Biochemist: The target is a bacterial glyoxalase: MVHLGNHLKMMLDRSLRVRAREFYHGLLECKVLASPMPDLDLYEFADGVVLGLFIVDDRAAVLSETDHLKAAWLEIKVDDPAAWKARLEAFGVREVAFPDPSRFFFHAPGGQVFRLAPIDGGL

The starting design is a minibinder of 89 residues: GNEDLYEYVDIKLDGKLKAFIAFTKKKIVYDVDEDVTDEELDEIVEKVKDALVKAFDLDSVDEIDFPEPEPVPGSEDGNPRRFDGKIIK

Predicted starting complex, target first:
Amino acid sequence: MVHLGNHLKMMLDRSLRVRAREFYHGLLECKVLASPMPDLDLYEFADGVVLGLFIVDDRAAVLSETDHLKAAWLEIKVDDPAAWKARLEAFGVREVAFPDPSRFFFHAPGGQVFRLAPIDGGL
Amino acid sequence: GNEDLYEYVDIKLDGKLKAFIAFTKKKIVYDVDEDVTDEELDEIVEKVKDALVKAFDLDSVDEIDFPEPEPVPGSEDGNPRRFDGKIIK
Repeated sequence: MVHLGNHLKMMLDRSLRVRAREFYHGLLECKVLASPMPDLDLYEFADGVVLGLFIVDDRAAVLSETDHLKAAWLEIKVDDPAAWKARLEAFGVREVAFPDPSRFFFHAPGGQVFRLAPIDGGL
Repeated sequence: GNEDLYEYVDIKLDGKLKAFIAFTKKKIVYDVDEDVTDEELDEIVEKVKDALVKAFDLDSVDEIDFPEPEPVPGSEDGNPRRFDGKIIK
């Protein structure tokens, strides 16, 4: 039996490190975990999933915003999708176009694509 | 506890996050927002020093080896991206 673990890693350009902290910690209310490395930021979601951002100085080591459309897309689940969409829009996330207008997809700082979904919603 | 883990202190100017410090007992690193002006950088550096004096219960800022920031290669505005510091005493 194989389980998918609860730790995710992605690369982030150093110029976006403060903006990403405003997003994951400030807006999404992730806990900031103590890290074993100075260039690894750990953000824990309410359900215990940990997103690790490796901070890099080489822009060739990160995906462009457009190239994130070709990579894995993630999902955040929230208790009030309308309220959270308004908060995300006020923060200034860039919407990802999608054929079904009932679904909201956006780029987080650094380009990672997330779907905003209700806690009790299906796939 | 785990004294080699990096802890964080946020640095805000007028309620906006502009920088933060990552530190252990022996190493100090901080990162600054790309859009920081020279005047803001001076204020941020003073706040970083004050936060470290408080965090380590130091007598003064002189107990901190605070190397001058160097621009990240390719940075046009010379904003510090990261530098290492340490407790001198």

How does it sit on the target?

Structural biologist: All structures and outcomes here are computed predictions, with no binding measured. The binder's L5 and Y6 lie along the target loop from A34 to P38. Its Y8, D10, L17 and F20 surround the target's helical R21, while its D31 and R82 lie near target R14.

Biochemist: Binder V32, in strand 3, grazes target V18. Does V32Y weaken predicted binding?

Structural biologist: No, predicted binding is about unchanged. Tyrosine also only grazes V18, so its ring apparently adds little. The starting design remains our reference, the best so far, on which each candidate is built.

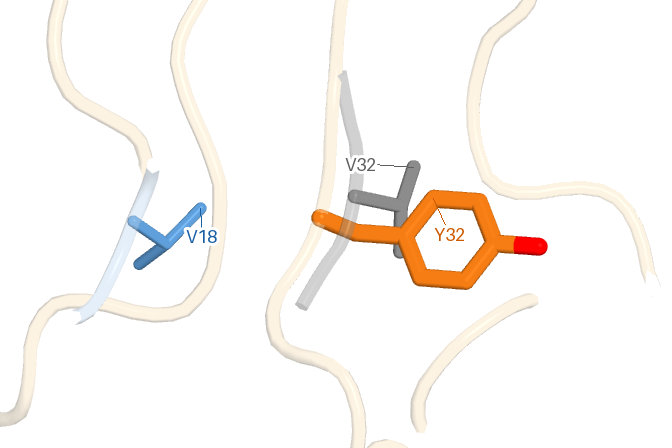
V32Y beside target V18, with the old side chain gray, the new one orange and target residues blue. The close-ups each come from a single predicted structure, whose polar contacts are dashed; only those that persist from model to model count as bonds in the text.

Biochemist: Binder F20, in strand 2, rests against target R17, V18 and R21, and D33, in strand 3, against V18. Is a candidate with F20N and D33Y predicted to bind more strongly or weakly?

Structural biologist: More weakly, with no reliable placement. Losing the phenyl ring may remove important packing, but either mutation could be responsible.

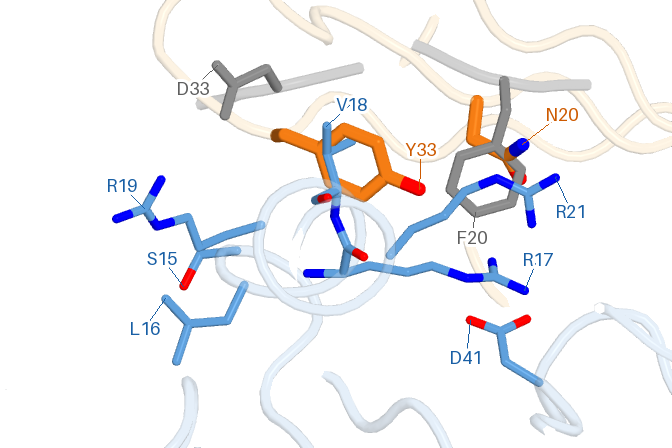
F20N and D33Y overlaid on the earlier pose, near target R17, V18 and R21.

Biochemist: Binder P73, in a loop, makes no lasting contact. Its R82, in strand 4, lies against target R14 and forms a salt bridge with target D39. Would P73E with R82H be preferred over the reference?

Structural biologist: Yes, it is predicted to bind far better and becomes the reference. H82 keeps the R14 contact and adds a hydrogen bond to it. The D39 bridge goes, as do binder Y8's hydrogen bonds to target L40 and D41. Relieving repulsion between two arginines may outweigh those losses, though P73E could contribute.

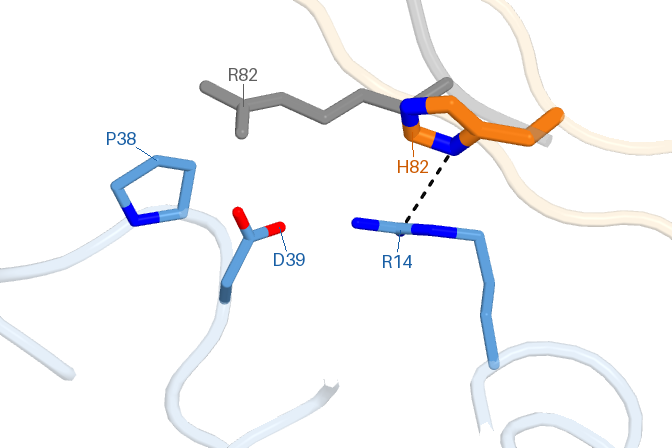
R82H with target R14, P38 and D39.

Biochemist: Binder Y6 shares a backbone hydrogen bond with target S35 and covers P36, M37 and P38. Binder A19, in strand 2, brushes target V18. Do Y6R and A19K weaken predicted binding?

Structural biologist: Yes, greatly, and no dependable pose emerges. An aromatic ring probably suits that proline-rich loop better than arginine, but the lysine's effect cannot be separated.

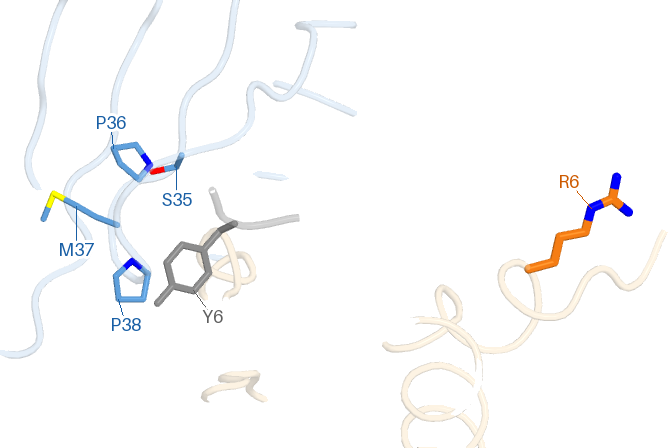
Y6R overlaid on the earlier pose, beside target S35 through P38.

Biochemist: Binder E3, in a loop, has no stable contact, and D33 still leans on target V18. Is the E3Y and D33E candidate stronger or weaker in the predictions?

Structural biologist: Weaker. Y3 finds no partner, while E33 retains V18 but sits near target E22. Repulsion between the carboxylates may play a part.

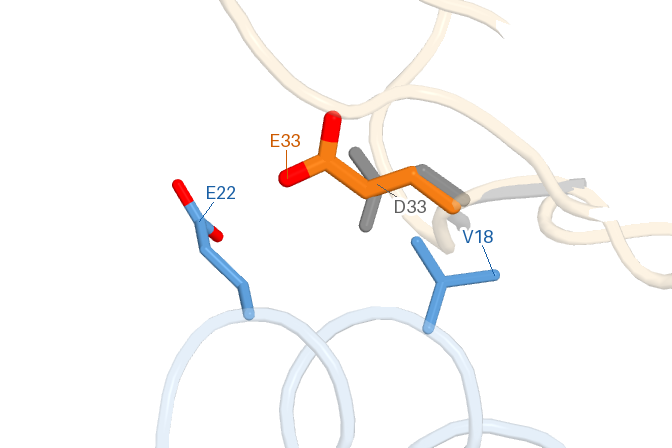
D33E with target V18 and E22.

Biochemist: Would E3Y alone, at that noncontacting loop position, be preferred?

Structural biologist: No, the reference is predicted to bind better. Y3 again makes no lasting contact, so the contacts don't explain it. The previous loss therefore cannot simply be assigned to D33E.

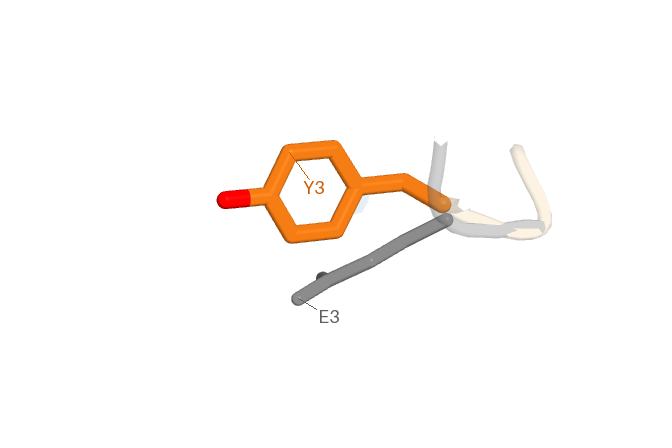
E3Y, with no target residue close enough to draw.

Biochemist: Does F20L, replacing the binder's ring against target R17, V18 and R21, weaken predicted binding?

Structural biologist: Yes, greatly. Leucine reaches both arginines but loses V18, suggesting that the broader ring fills this surface better. Binder Y8 regains its hydrogen bonds to target L40 and D41 without rescuing the candidate.

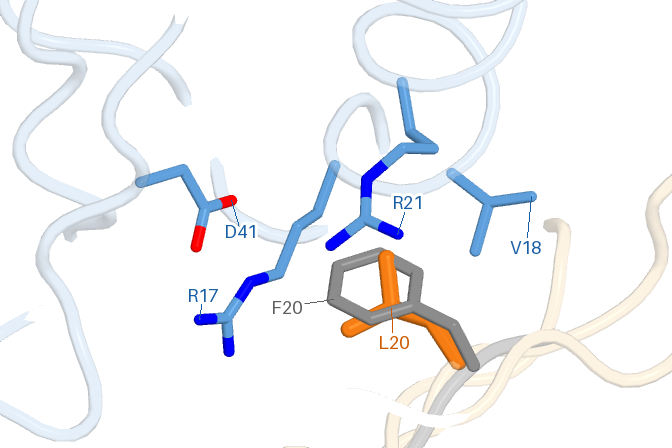
F20L among target R17, V18, R21 and D41.

Biochemist: Neither A22 in the binder's strand 2 nor K54 in its helix steadily touches the target. With A22S and K54E, is modelled binding stronger or weaker?

Structural biologist: Weaker. S22 just brushes target R17, and E54 stays out of contact, which leaves the loss unexplained.

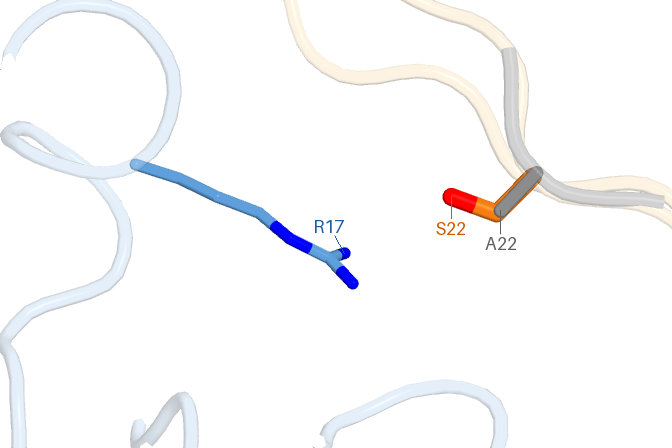
A22S beside target R17.

Biochemist: Binder Y6 covers the target's P36 to P38, and F20 its R17, V18 and R21. Would Y6A with F20H be preferred?

Structural biologist: No, the reference is expected to bind far better, and the candidate's placement is uncertain. Removing one ring and making the other smaller and more polar could disrupt both patches.

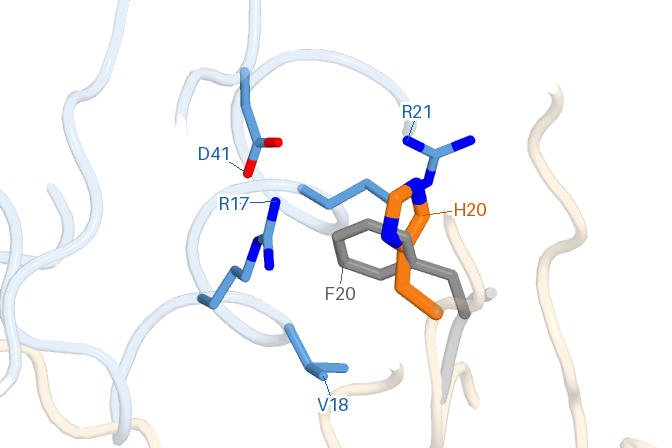
F20H overlaid on the earlier pose, among target R17, V18, R21 and D41.

Biochemist: In strand 3, binder D31 forms salt bridges with target R14 and R17, and binder E34 grazes target S15. Do D31H and E34M weaken predicted binding?

Structural biologist: No, predicted binding strengthens, and this becomes the reference. H31 meets target P38, and M34 grazes target V18. Binder D33 leaves V18 and now pairs with both arginines, while Y8 recovers its hydrogen bond to the target's L40 backbone. The gain may come from this rearrangement, with neither mutation isolated.

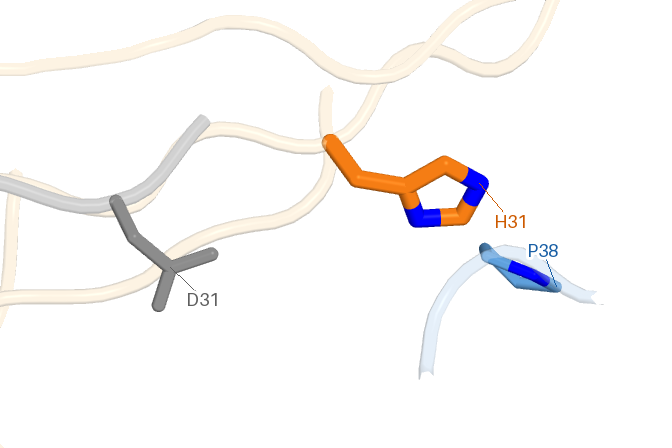
D31H beside target P38, with the old binder overlaid on the new pose.

Biochemist: Binder L5 lies along target A34, S35 and P36, and D33 now bridges target R14 and R17. Is the L5T and D33E candidate predicted to be stronger or weaker?

Structural biologist: Much weaker. E33 keeps both bridges, but T5 misses P36. Binder Y6 also loses P36, and H31 loses target P38. The smaller threonine or longer acid may loosen the fit along that loop.

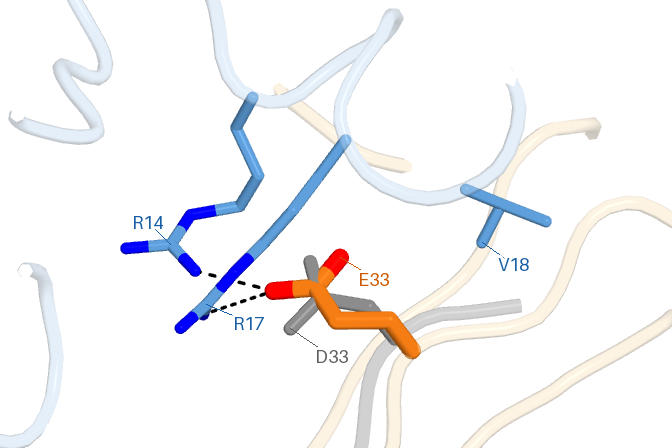
D33E with target R14, R17 and V18.

Biochemist: Binder D10, in strand 1, forms a salt bridge with target R21, and K18, in strand 2, skims target V18. Would D10N with K18R be preferred?

Structural biologist: No, computed binding is far better for the reference, and the candidate has no trustworthy pose. Neutralizing R21's partner is a plausible cause, though K18R may matter too.

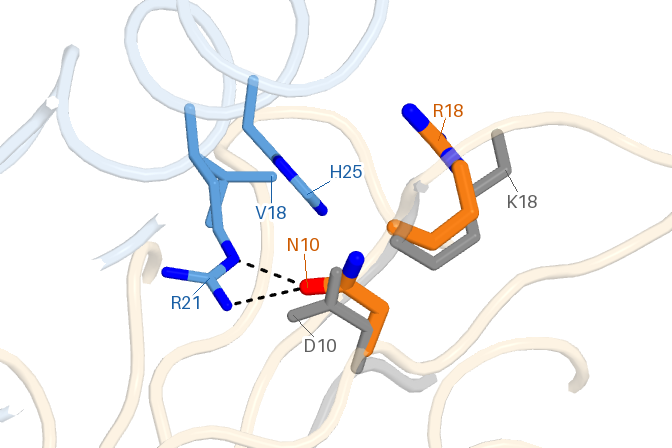
D10N and K18R with target V18, R21 and H25.

Biochemist: Does F20R, at the binder's contact with target R17, V18 and R21, weaken predicted binding?

Structural biologist: Yes, severely, leaving no convincing placement. A positive side chain is probably repelled by the two arginines and is a poor match for valine.

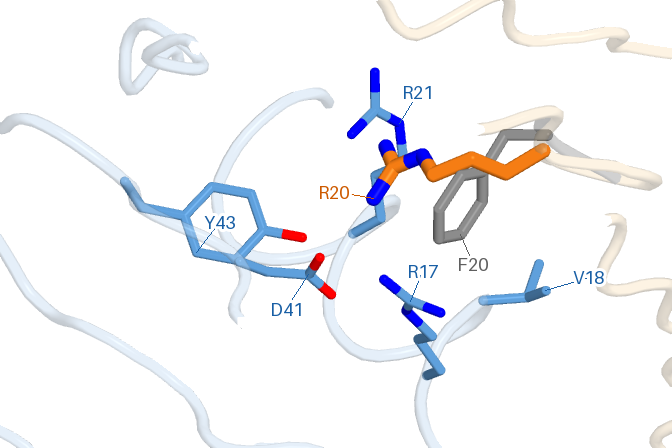
F20R overlaid on the earlier pose, near target R17, V18, R21 and D41.

Biochemist: And F20Y, replacing the ring on those same three target residues with another aromatic? Is predicted binding stronger or weaker?

Structural biologist: Much weaker, although tyrosine keeps all three contacts and adds hydrogen bonds to target R17 and D41. The contacts don't explain that. Perhaps accommodating the hydroxyl and stripping away its water costs more than those bonds return.

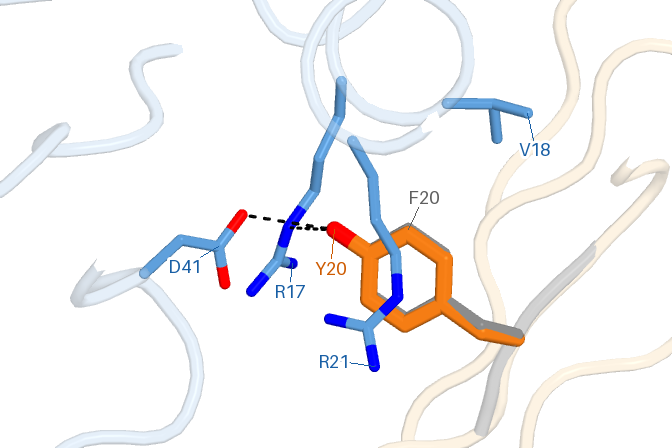
F20Y among target R17, V18, R21 and D41.

Biochemist: Binder L17, in strand 2, nestles against target V18, R21 and E22, while H82 hydrogen-bonds to target R14. Would L17G with H82Y be preferred?

Structural biologist: No, the reference is predicted to bind far better, and the candidate cannot be placed reliably. Glycine removes hydrophobic packing and may loosen the strand, while tyrosine may fit poorly beside R14.

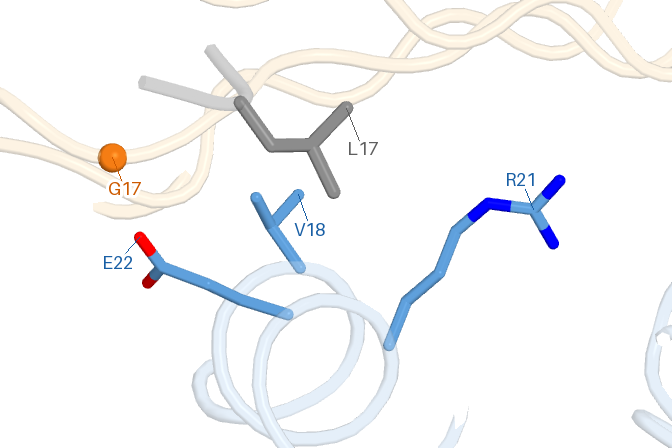
L17G overlaid on the earlier pose, beside target V18, R21 and E22.

Biochemist: Does D10E, lengthening the binder's acid that pairs with target R21, weaken predicted binding?

Structural biologist: Yes, greatly, with no clear pose. Since the charge is preserved, the salt bridge probably depends on aspartate's shorter reach.

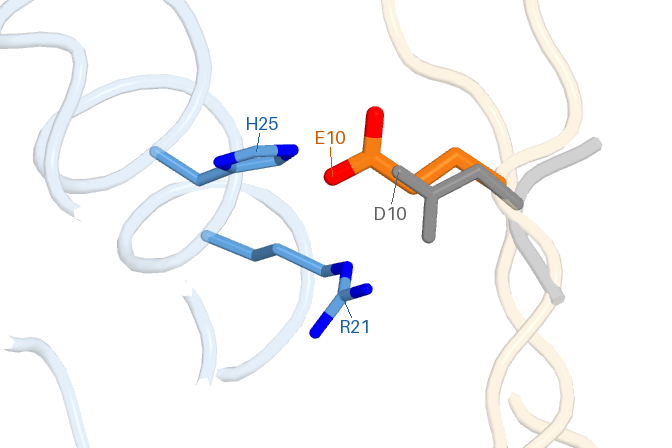
D10E overlaid on the earlier pose, near target R21 and H25.

Biochemist: Binder H31 rests on target P38. Is the H31N candidate modelled as stronger or weaker?

Structural biologist: Much weaker. Asparagine leaves P38 to lie against target R17 and hydrogen-bond to it. A ring against proline seems more useful here than a polar contact with arginine.

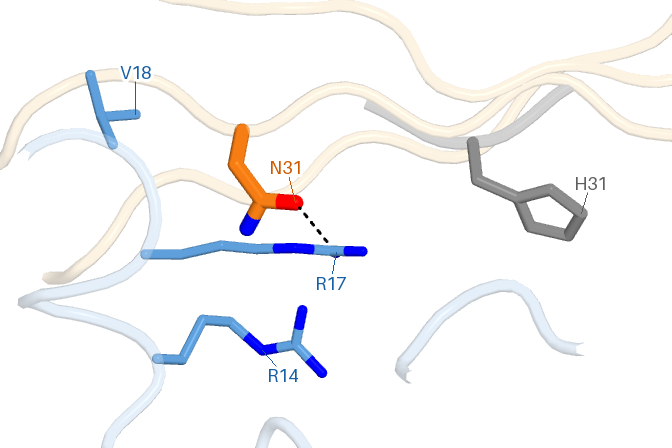
H31N near target R14, R17 and V18, with the old binder overlaid on the new pose.

Biochemist: Binder H82 both touches and hydrogen-bonds to target R14. Would H82Q be preferred?

Structural biologist: No, the reference is expected to bind far better, and the candidate's pose is unresolved. Glutamine can also form hydrogen bonds, so histidine's compact, flat ring probably matters.

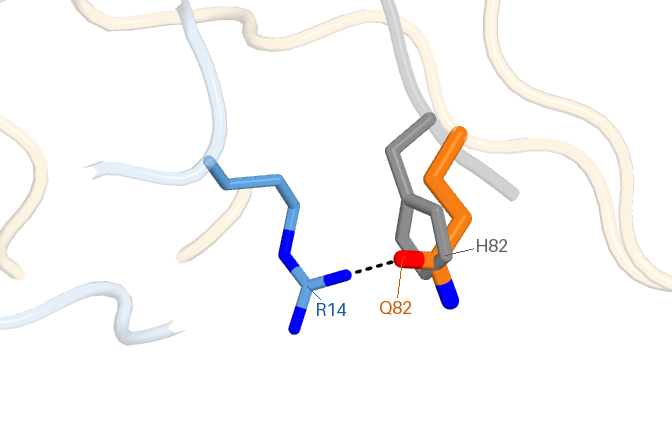
H82Q beside target R14.

Biochemist: Binder P80, in strand 4, sits against target S15. Does P80A weaken predicted binding?

Structural biologist: No, it is predicted to bind more strongly and becomes the reference. Alanine keeps the same S15 contact, so the contacts offer no explanation. Removing proline's backbone constraint might let the strand settle better.

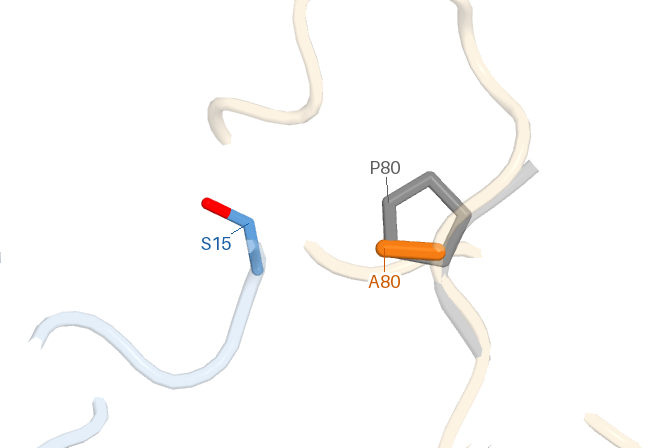
P80A beside target S15.

Biochemist: Which design is best overall?

Structural biologist: The one carrying D31H, E34M, P73E, P80A and R82H: GNEDLYEYVDIKLDGKLKAFIAFTKKKIVYHVDMDVTDEELDEIVEKVKDALVKAFDLDSVDEIDFPEPEPVEGSEDGNARHFDGKIIK

It is predicted to bind far better than the start, with a confidently modelled interface that also places binder D35 against target V18, and binder V72 against target R14 and S15.

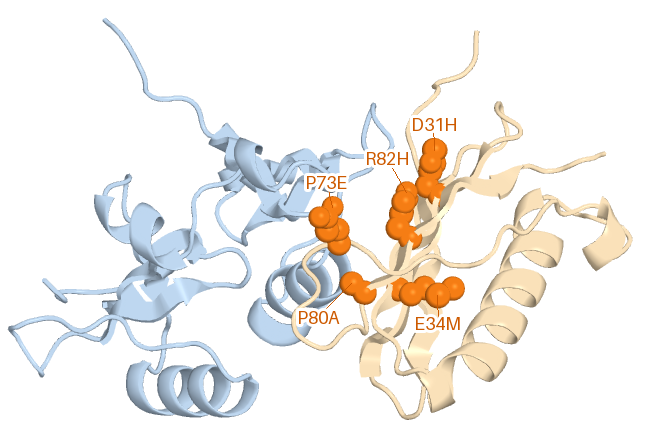
The final complex, with the target pale blue, the binder pale orange and side chains differing from the start as orange spheres.

Biochemist: So what does this target want from a binder?

Structural biologist: On the target helix around V18 and R21, the predictions favor hydrophobic packing from binder L17 and F20, with the short acid D10 paired to R21. Along the target's A34 to P38 loop, they favor binder L5 and the rings of Y6 and H31. Around target R14, R17 and S15, they favor the binder's acidic D33, compact H82 and small A80. The evidence for L5, Y6, L17 and D33 comes only from paired mutations.

They argue against leucine, tyrosine or arginine at binder position 20, a longer acid at 10, amides replacing either histidine, and probably arginine facing target R14. Extra hydrogen bonds alone do not ensure better predicted binding, and side-chain shape appears to matter at least as much.